# Point mutations in a minibinder directed at a Streptomyces anti-sigma factor antagonist

The target was an anti-sigma factor antagonist from Streptomyces.

Target sequence: MPETHEPSAPAPAAGPTVLALPGEIDLATVPALSARLDALTARPRPDLVLDLRPTEFIDCAGLGVLCRARNRVLARRGRLRLVTDSARFLRMLRVTGLGGVFEVQPRLPDLPAGTYSRC

Starting binder sequence: SKERKVLLPEKGLVVHIFFDDVSEEEAEKIVEFVRKEIEKLKSLSKKESKKIMSKEQRRVQKKLPENVLVFFAMMPKDGKIPKLREAIELIQN

Here is the predicted structure of the unmutated complex.
Amino acid sequence: MPETHEPSAPAPAAGPTVLALPGEIDLATVPALSARLDALTARPRPDLVLDLRPTEFIDCAGLGVLCRARNRVLARRGRLRLVTDSARFLRMLRVTGLGGVFEVQPRLPDLPAGTYSRC
Amino acid sequence: SKERKVLLPEKGLVVHIFFDDVSEEEAEKIVEFVRKEIEKLKSLSKKESKKIMSKEQRRVQKKLPENVLVFFAMMPKDGKIPKLREAIELIQN
Repeated sequence: MPETHEPSAPAPAAGPTVLALPGEIDLATVPALSARLDALTARPRPDLVLDLRPTEFIDCAGLGVLCRARNRVLARRGRLRLVTDSARFLRMLRVTGLGGVFEVQPRLPDLPAGTYSRC
Repeated sequence: SKERKVLLPEKGLVVHIFFDDVSEEEAEKIVEFVRKEIEKLKSLSKKESKKIMSKEQRRVQKKLPENVLVFFAMMPKDGKIPKLREAIELIQN
């Protein structure tokens, strides 16, 4: 017998969590950001995209928070992607010894099917 | 690429400067510019220094060409300057 199913049984969301980081990522803003990233990475297989295109400044504390998020993601077999095409940022990673540490791409990934755009 | 450091122990500050595609003469001029900019800072207290350091790093960076990066770090009391990667990792721990 075919079963009557609940009308709104949601399909699991397949897409990453996308977080844009505008402005400064520095000692003043890092505590709140660190808490947010800790929460977003406290799940199995976190899939996180940090959009750095609106980021105007980052210091050592900011880079440290990104490293922490990466370590947490890898420990849970997840994925962390940074979105930027900034040559300055890529050079910053290189000179600080973080070249090749992050998965960096120039644009947001395609959103999964079922992700809306109401704008 | 080249690296230089500006040490200001009386202010508790070390500034790392990274250059791309500059001559030794240009690098010297940039180092002196950075030194003059940060000599204006008062001695930093431990309580306030991280906020002031971040603000001053941004201010100085905005005055520099695209091929120059600066990073400010606290100078350890023992005078041993860690590599910048190590300073970054200490913050996250």

All structures and binding outcomes described here were computed by a structure prediction model, and none was measured.

Step 1. Mutating Phe19 to Leu, in the binder's second strand, gave a variant equivalent by the score to the starting design, which remained the baseline. The phenylalanine had only grazed target Arg91, and the leucine made no consistent contact with the target. A few contacts appeared elsewhere, including those of binder Gln61 and Glu66 with target Arg88, but brought no advantage. The aromatic ring at position 19 appeared to contribute little to the interface.

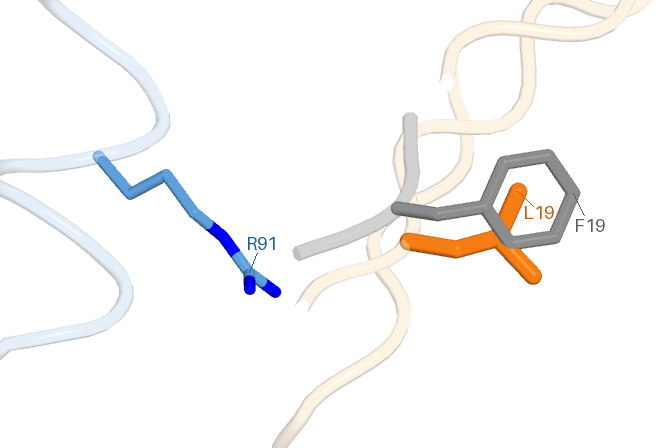
Phe19 to Leu, with the old side chain in gray, the new one in orange and target Arg91 in blue. Throughout, dashed lines are the polar contacts of just the one model drawn; the text counts only contacts that most of the models share.

Step 2. Arg85 to Pro, in the binder's third helix, left the score essentially unchanged and was not adopted. The arginine had hydrogen-bonded to the backbone of target Gly97 and rested against Gly97 and Leu98, whereas the proline lay against target Thr96. Proline cannot donate such a bond and often disturbs a helix, so its tolerance here suggested that the arginine's contacts were dispensable.

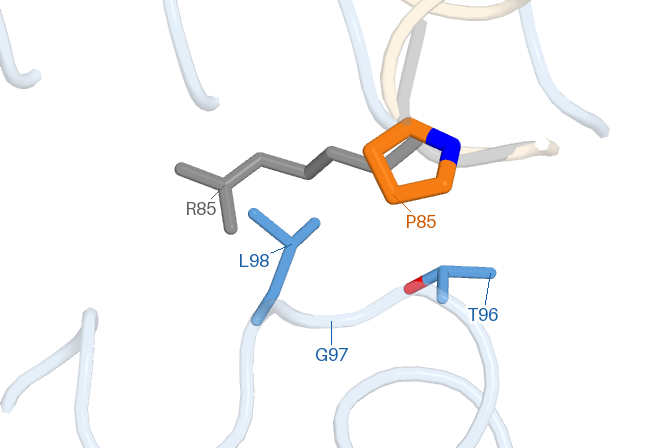
Arg85 to Pro, shown with target Thr96, Gly97 and Leu98.

Step 3. The mutation of Asn67 to Trp, in the loop before the binder's third strand, was far inferior by the score. The asparagine had been linked to target Arg91 by a backbone hydrogen bond, but the variant could not be placed reliably on the target. A bulky indole may have been incompatible with the shape of this loop, although no dependable contacts were available to confirm it.

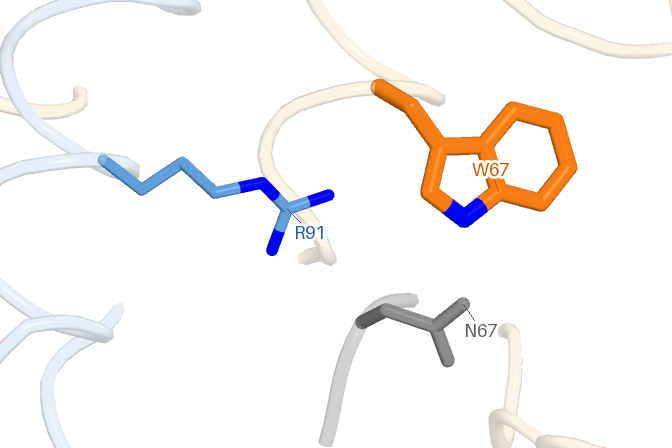
Asn67 to Trp near target Arg91, with the variant superimposed on the baseline pose.

Step 4. Changing the same binder residue, Asn67, to Val gave a design far inferior to the baseline. Again the binding arrangement was uncertain, leaving the fate of the hydrogen bond to target Arg91 unknown. Valine is close to asparagine in size, so bulk alone could not account for both results. More plausibly, the loop relied on asparagine's polarity or on its ability to adopt turn conformations that valine and tryptophan disfavor.

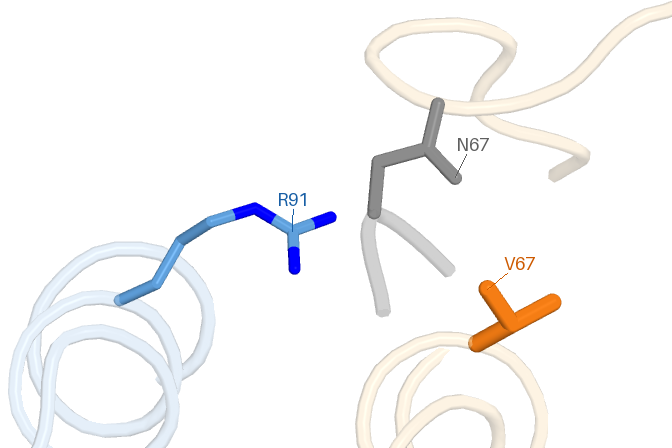
Asn67 to Val, overlaid on the baseline pose beside target Arg91.

Step 5. Replacing binder Arg85 with Leu was inferior by the score. Where the arginine had met target Gly97 and Leu98, the leucine's partners could not be assigned, because the model did not settle on a trustworthy complex. Since proline had been tolerated here, loss of the arginine was not a sufficient explanation, and the cause remained unclear.

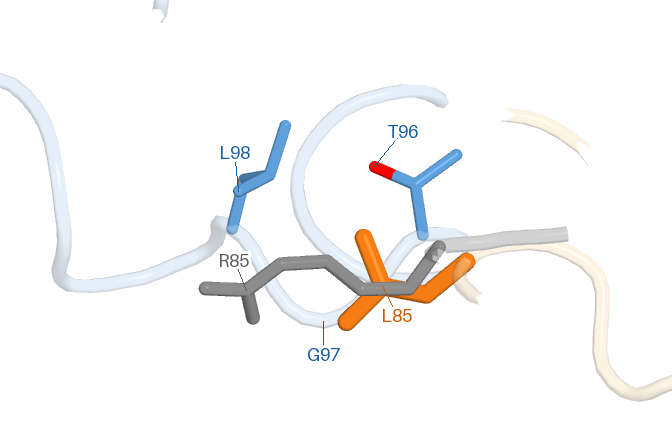
Arg85 to Leu, alongside target Thr96, Gly97 and Leu98.

Step 6. Ile91 to Phe, in the binder's third helix, was superior by the score and became the baseline. The isoleucine had lain against target Cys60 and Ala61. The phenylalanine kept those contacts and extended to target Leu27 and Gly64, while binder Lys51 also reached target Leu27 and binder Phe71 reached target Leu63. Alanine and glycine leave a shallow patch on a helix surface, and a broad, flat ring probably covered it better than a short branched chain.

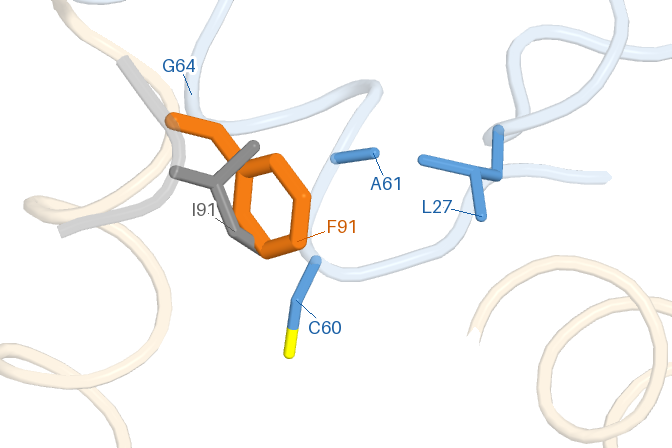
Ile91 to Phe, with target Leu27, Cys60, Ala61 and Gly64.

Step 7. Mutating Leu84 to Ile, earlier in the same binder helix, produced a superior design, which was carried forward. Both isomers rested on target Thr96. Elsewhere, binder Ser54 gained contact with target Asp26 and binder Arg58 formed a salt bridge with target Glu56, while the Lys51 and Phe71 contacts added in step 6 disappeared. Branching closer to the backbone may have adjusted how the helix sat, but the contacts at position 84 did not themselves explain the gain.

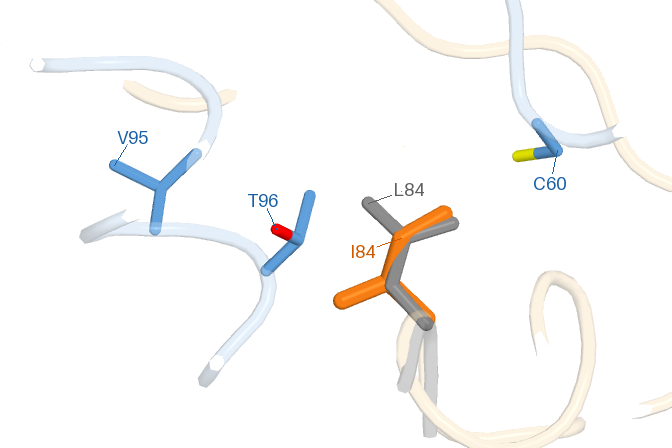
Leu84 to Ile, shown with target Cys60, Val95 and Thr96.

Step 8. With Val68 mutated to Asp in its third strand, the binder was far inferior by the score. The valine had only brushed target Arg88 and Arg91, and the variant had no reliable placement on the target. An acidic group might seem a good partner for nearby arginines, but aspartate is poor at forming strands and costly to bury. The valine therefore probably mattered more for the binder's own structure than for direct contact.

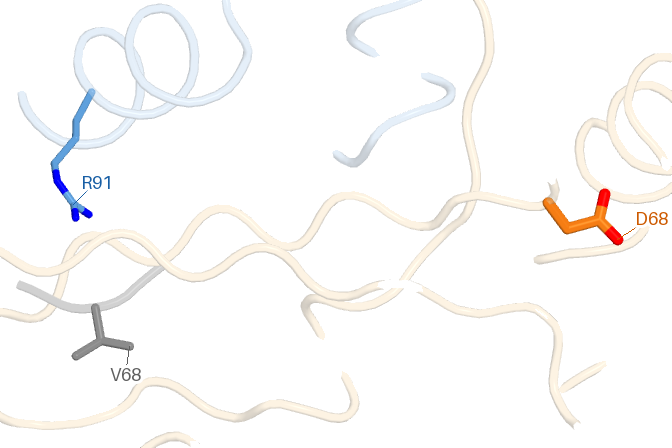
Val68 to Asp near target Arg91, with the variant laid over the baseline pose.

Step 9. Phe18 to Leu, in the binder's second strand, was far inferior to the baseline. Either side chain made contact with target Val95. Farther away, binder Gln92 lost its backbone hydrogen bond with target Arg68, and binder Gln61 came to rest on target Arg88. The larger ring may have filled the space around Val95 more completely or supported neighboring binder residues, though the contacts alone did not account for so large a decline.

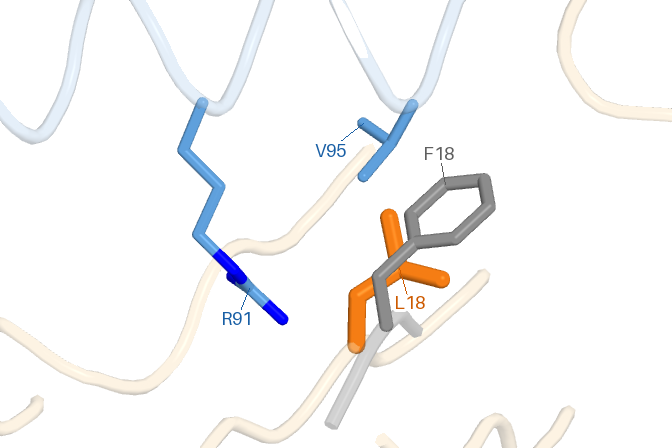
Phe18 to Leu, beside target Arg91 and Val95.

Step 10. The mutation of binder Phe91 to Leu was inferior by the score, and phenylalanine was retained. Leucine still touched target Cys60 and Ala61 but did not reach Leu27, and the backbone hydrogen bond between binder Gln92 and target Arg68 was lost. New contacts of binder Ile84 with target Cys60 and of binder Arg85 with target Gly97 did not compensate. The position seemed to reward the reach of the ring as well as hydrophobicity.

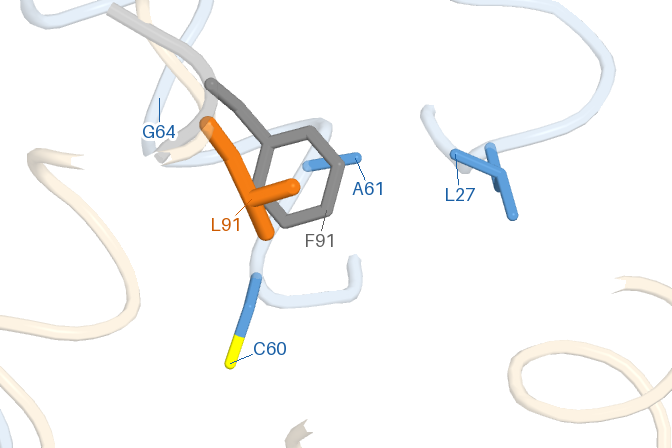
Phe91 to Leu, with target Leu27, Cys60, Ala61 and Gly64.

Step 11. Changing Phe71 to Ser, in the binder's third strand, gave a variant on a par with the baseline, and it was not kept. The ring had sat among target Cys60, Met92 and Thr96, whereas the serine touched Cys60 and hydrogen-bonded to its backbone. Binder Phe18 now met target Cys60 and Thr96, and binder Asp20 met target Val95. Meanwhile, binder Ser54 lost its contacts with target Asp26 and Asp59, and binder Arg58 its salt bridge with target Glu24. The new hydrogen bond and the wider role of Phe18 may together have offset these losses.

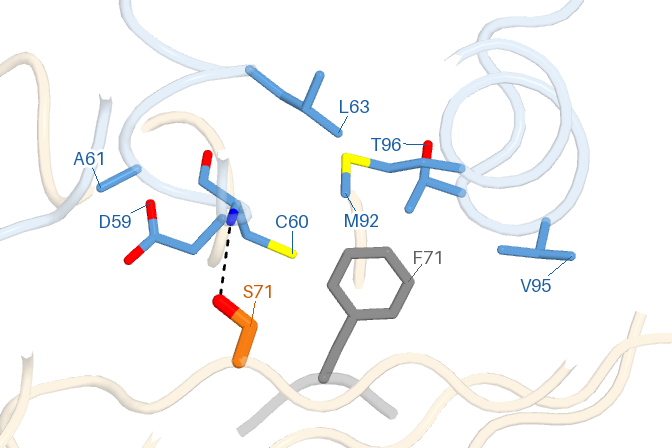
Phe71 to Ser, among target residues including Cys60, Met92, Val95 and Thr96.

Step 12. Ser49 to Val, in the binder's second helix, was superior by the score and joined Phe91 and Ile84 in the baseline. Neither serine nor valine had a persistent contact with the target. The only change elsewhere was that binder Arg58 no longer packed closely against target Glu24, although their salt bridge remained. The contacts thus did not explain the improvement, and better hydrophobic packing within the binder was no more than a possibility.

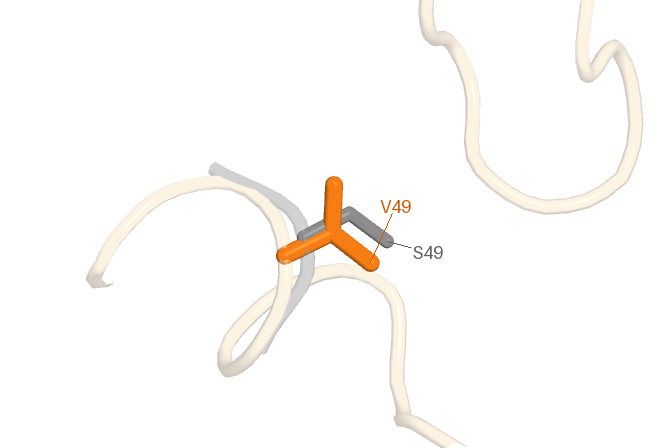
Ser49 to Val, with no target residue near enough to be shown.

Step 13. Mutating Ile88 to Phe, in the binder's third helix, made the design far inferior by the score. The isoleucine had fitted against target Cys60, Leu63 and Thr96. The phenylalanine kept these partners and added Leu98, and binder Ile84 gained contact with target Cys60, but binder Phe91 lost contact with target Gly64. The larger side chain may have overfilled its site and displaced the ring one helical turn away, so that touching more of the target did not amount to a better fit.

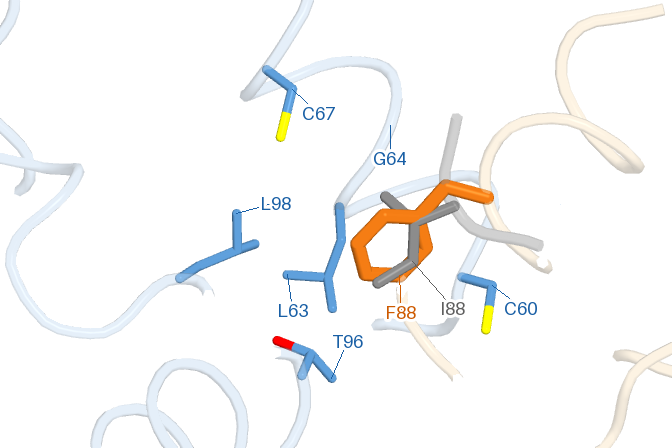
Ile88 to Phe, with target Cys60, Leu63, Gly64, Cys67, Thr96 and Leu98.

Step 14. Arg58 to Gln, in the binder's second helix, was comparable by the score, so the baseline stood. The arginine had formed salt bridges with target Glu24 and Glu56 while lying against Phe57, and the glutamine kept only the contact with Phe57. The charge pairs apparently added little, as is often the case where water competes for charged groups.

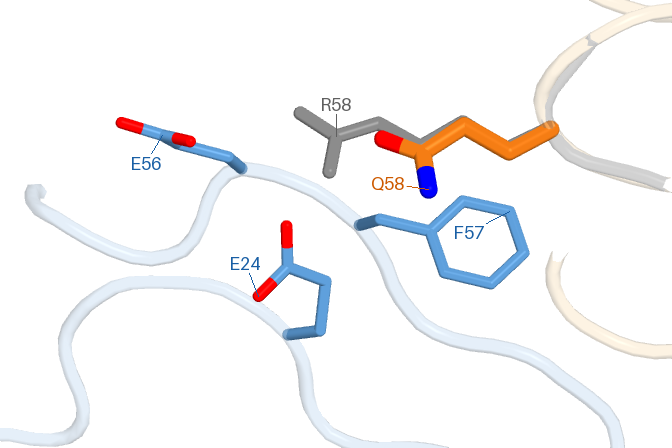
Arg58 to Gln, shown with target Glu24, Glu56 and Phe57.

Step 15. The variant carrying binder Phe71 to Ile was far inferior by the score. The phenylalanine had been seated against target Cys60, Leu63, Met92 and Thr96, but the isoleucine only skimmed Cys60, Met92, Val95 and Thr96. Backbone hydrogen bonding with target Arg91 also shifted from binder Glu66 to Phe18 and Asn67. Because serine had been tolerated on the previous baseline, removal of the ring was unlikely to be the whole cause. Isoleucine seemed to offer neither the ring's packing nor the serine's hydrogen bond.

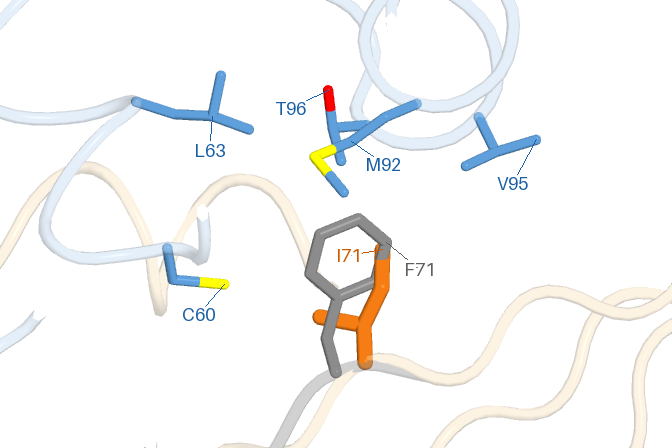
Phe71 to Ile, among target Cys60, Leu63, Met92, Val95 and Thr96.

Step 16. Gln61 to Phe, in the binder's second helix, was inferior to the baseline. The glutamine had made only glancing contact with target Arg88, whereas the phenylalanine pressed against target Phe57, Arg88 and Met92. Binder Glu66 also gained contact with target Arg88, and binder Ile84 with target Cys60. These additions did not explain the decline, though the ring may have crowded a site better suited to a flexible polar residue.

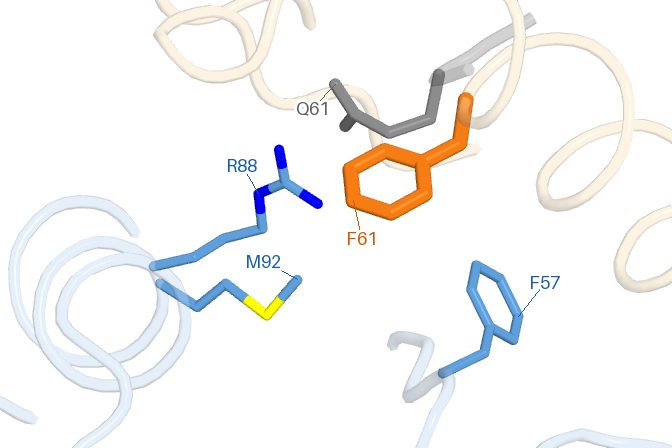
Gln61 to Phe, beside target Phe57, Arg88 and Met92.

Step 17. Returning binder Phe91 to Ile was inferior by the score. Contact with target Leu27 and Gly64 was lost, leaving Cys60 and Ala61. Binder Gln57 gained contact with target Asp59, but binder Gln92 again lost its backbone hydrogen bond with target Arg68. Together with steps 6 and 10, this suggested that the wider coverage of the ring was preferred, and that the preference held with Ile84 and Val49 in place.

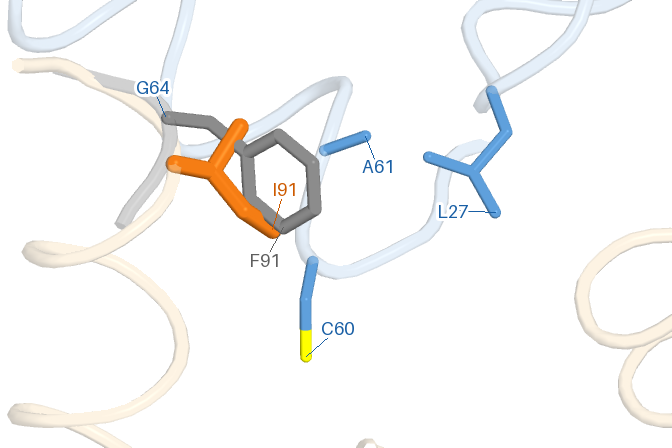
Phe91 to Ile, with target Leu27, Cys60, Ala61 and Gly64.

The best design of the series combined Ser49 to Val, Leu84 to Ile and Ile91 to Phe. It was far superior to the starting design by the score, and its interface was predicted with confidence.

Final binder sequence: SKERKVLLPEKGLVVHIFFDDVSEEEAEKIVEFVRKEIEKLKSLSKKEVKKIMSKEQRRVQKKLPENVLVFFAMMPKDGKIPKIREAIELFQN

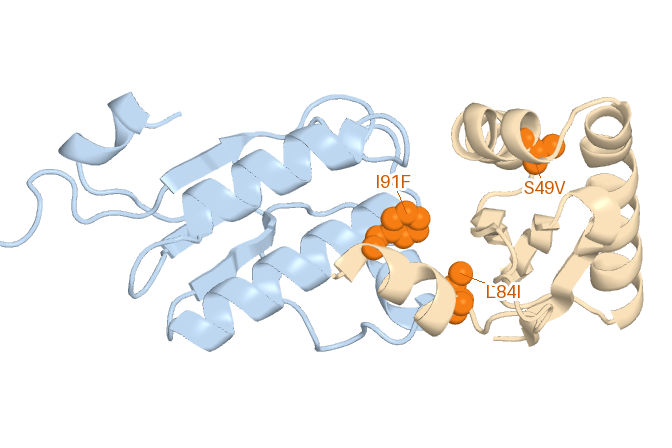
The whole final complex, with the target in pale blue, the binder in pale orange and the mutated side chains Val49, Ile84 and Phe91 as orange spheres.

Overall, the predictions favored a binder that covered the target's helical surfaces around Cys60 and Thr96 with closely fitted hydrophobic side chains. In the binder's third helix, this meant an aromatic ring at position 91 spanning target Leu27, Cys60, Ala61 and Gly64, an isoleucine at 88 against target Cys60, Leu63 and Thr96, and another at 84 on Thr96. From the strands, it meant Phe18 on target Val95 and Phe71 among target Cys60, Leu63, Met92 and Thr96, although a hydrogen-bonding serine was tolerated at 71. Binder Ser54, Gln57, Glu66, Leu69 and Gln92 also lay in the final interface but were not varied. The charges at binder positions 58 and 85 appeared optional, and valine was favored over serine at 49, away from the target.

The predictions argued against aliphatic replacements for the binder's rings at 18, 71 and 91, against phenylalanine at 61 or 88, and against leucine at 85. They also favored keeping binder Asn67 and Val68, where a hydrophobic residue in the loop or an aspartate in the strand left no reliable model of the complex.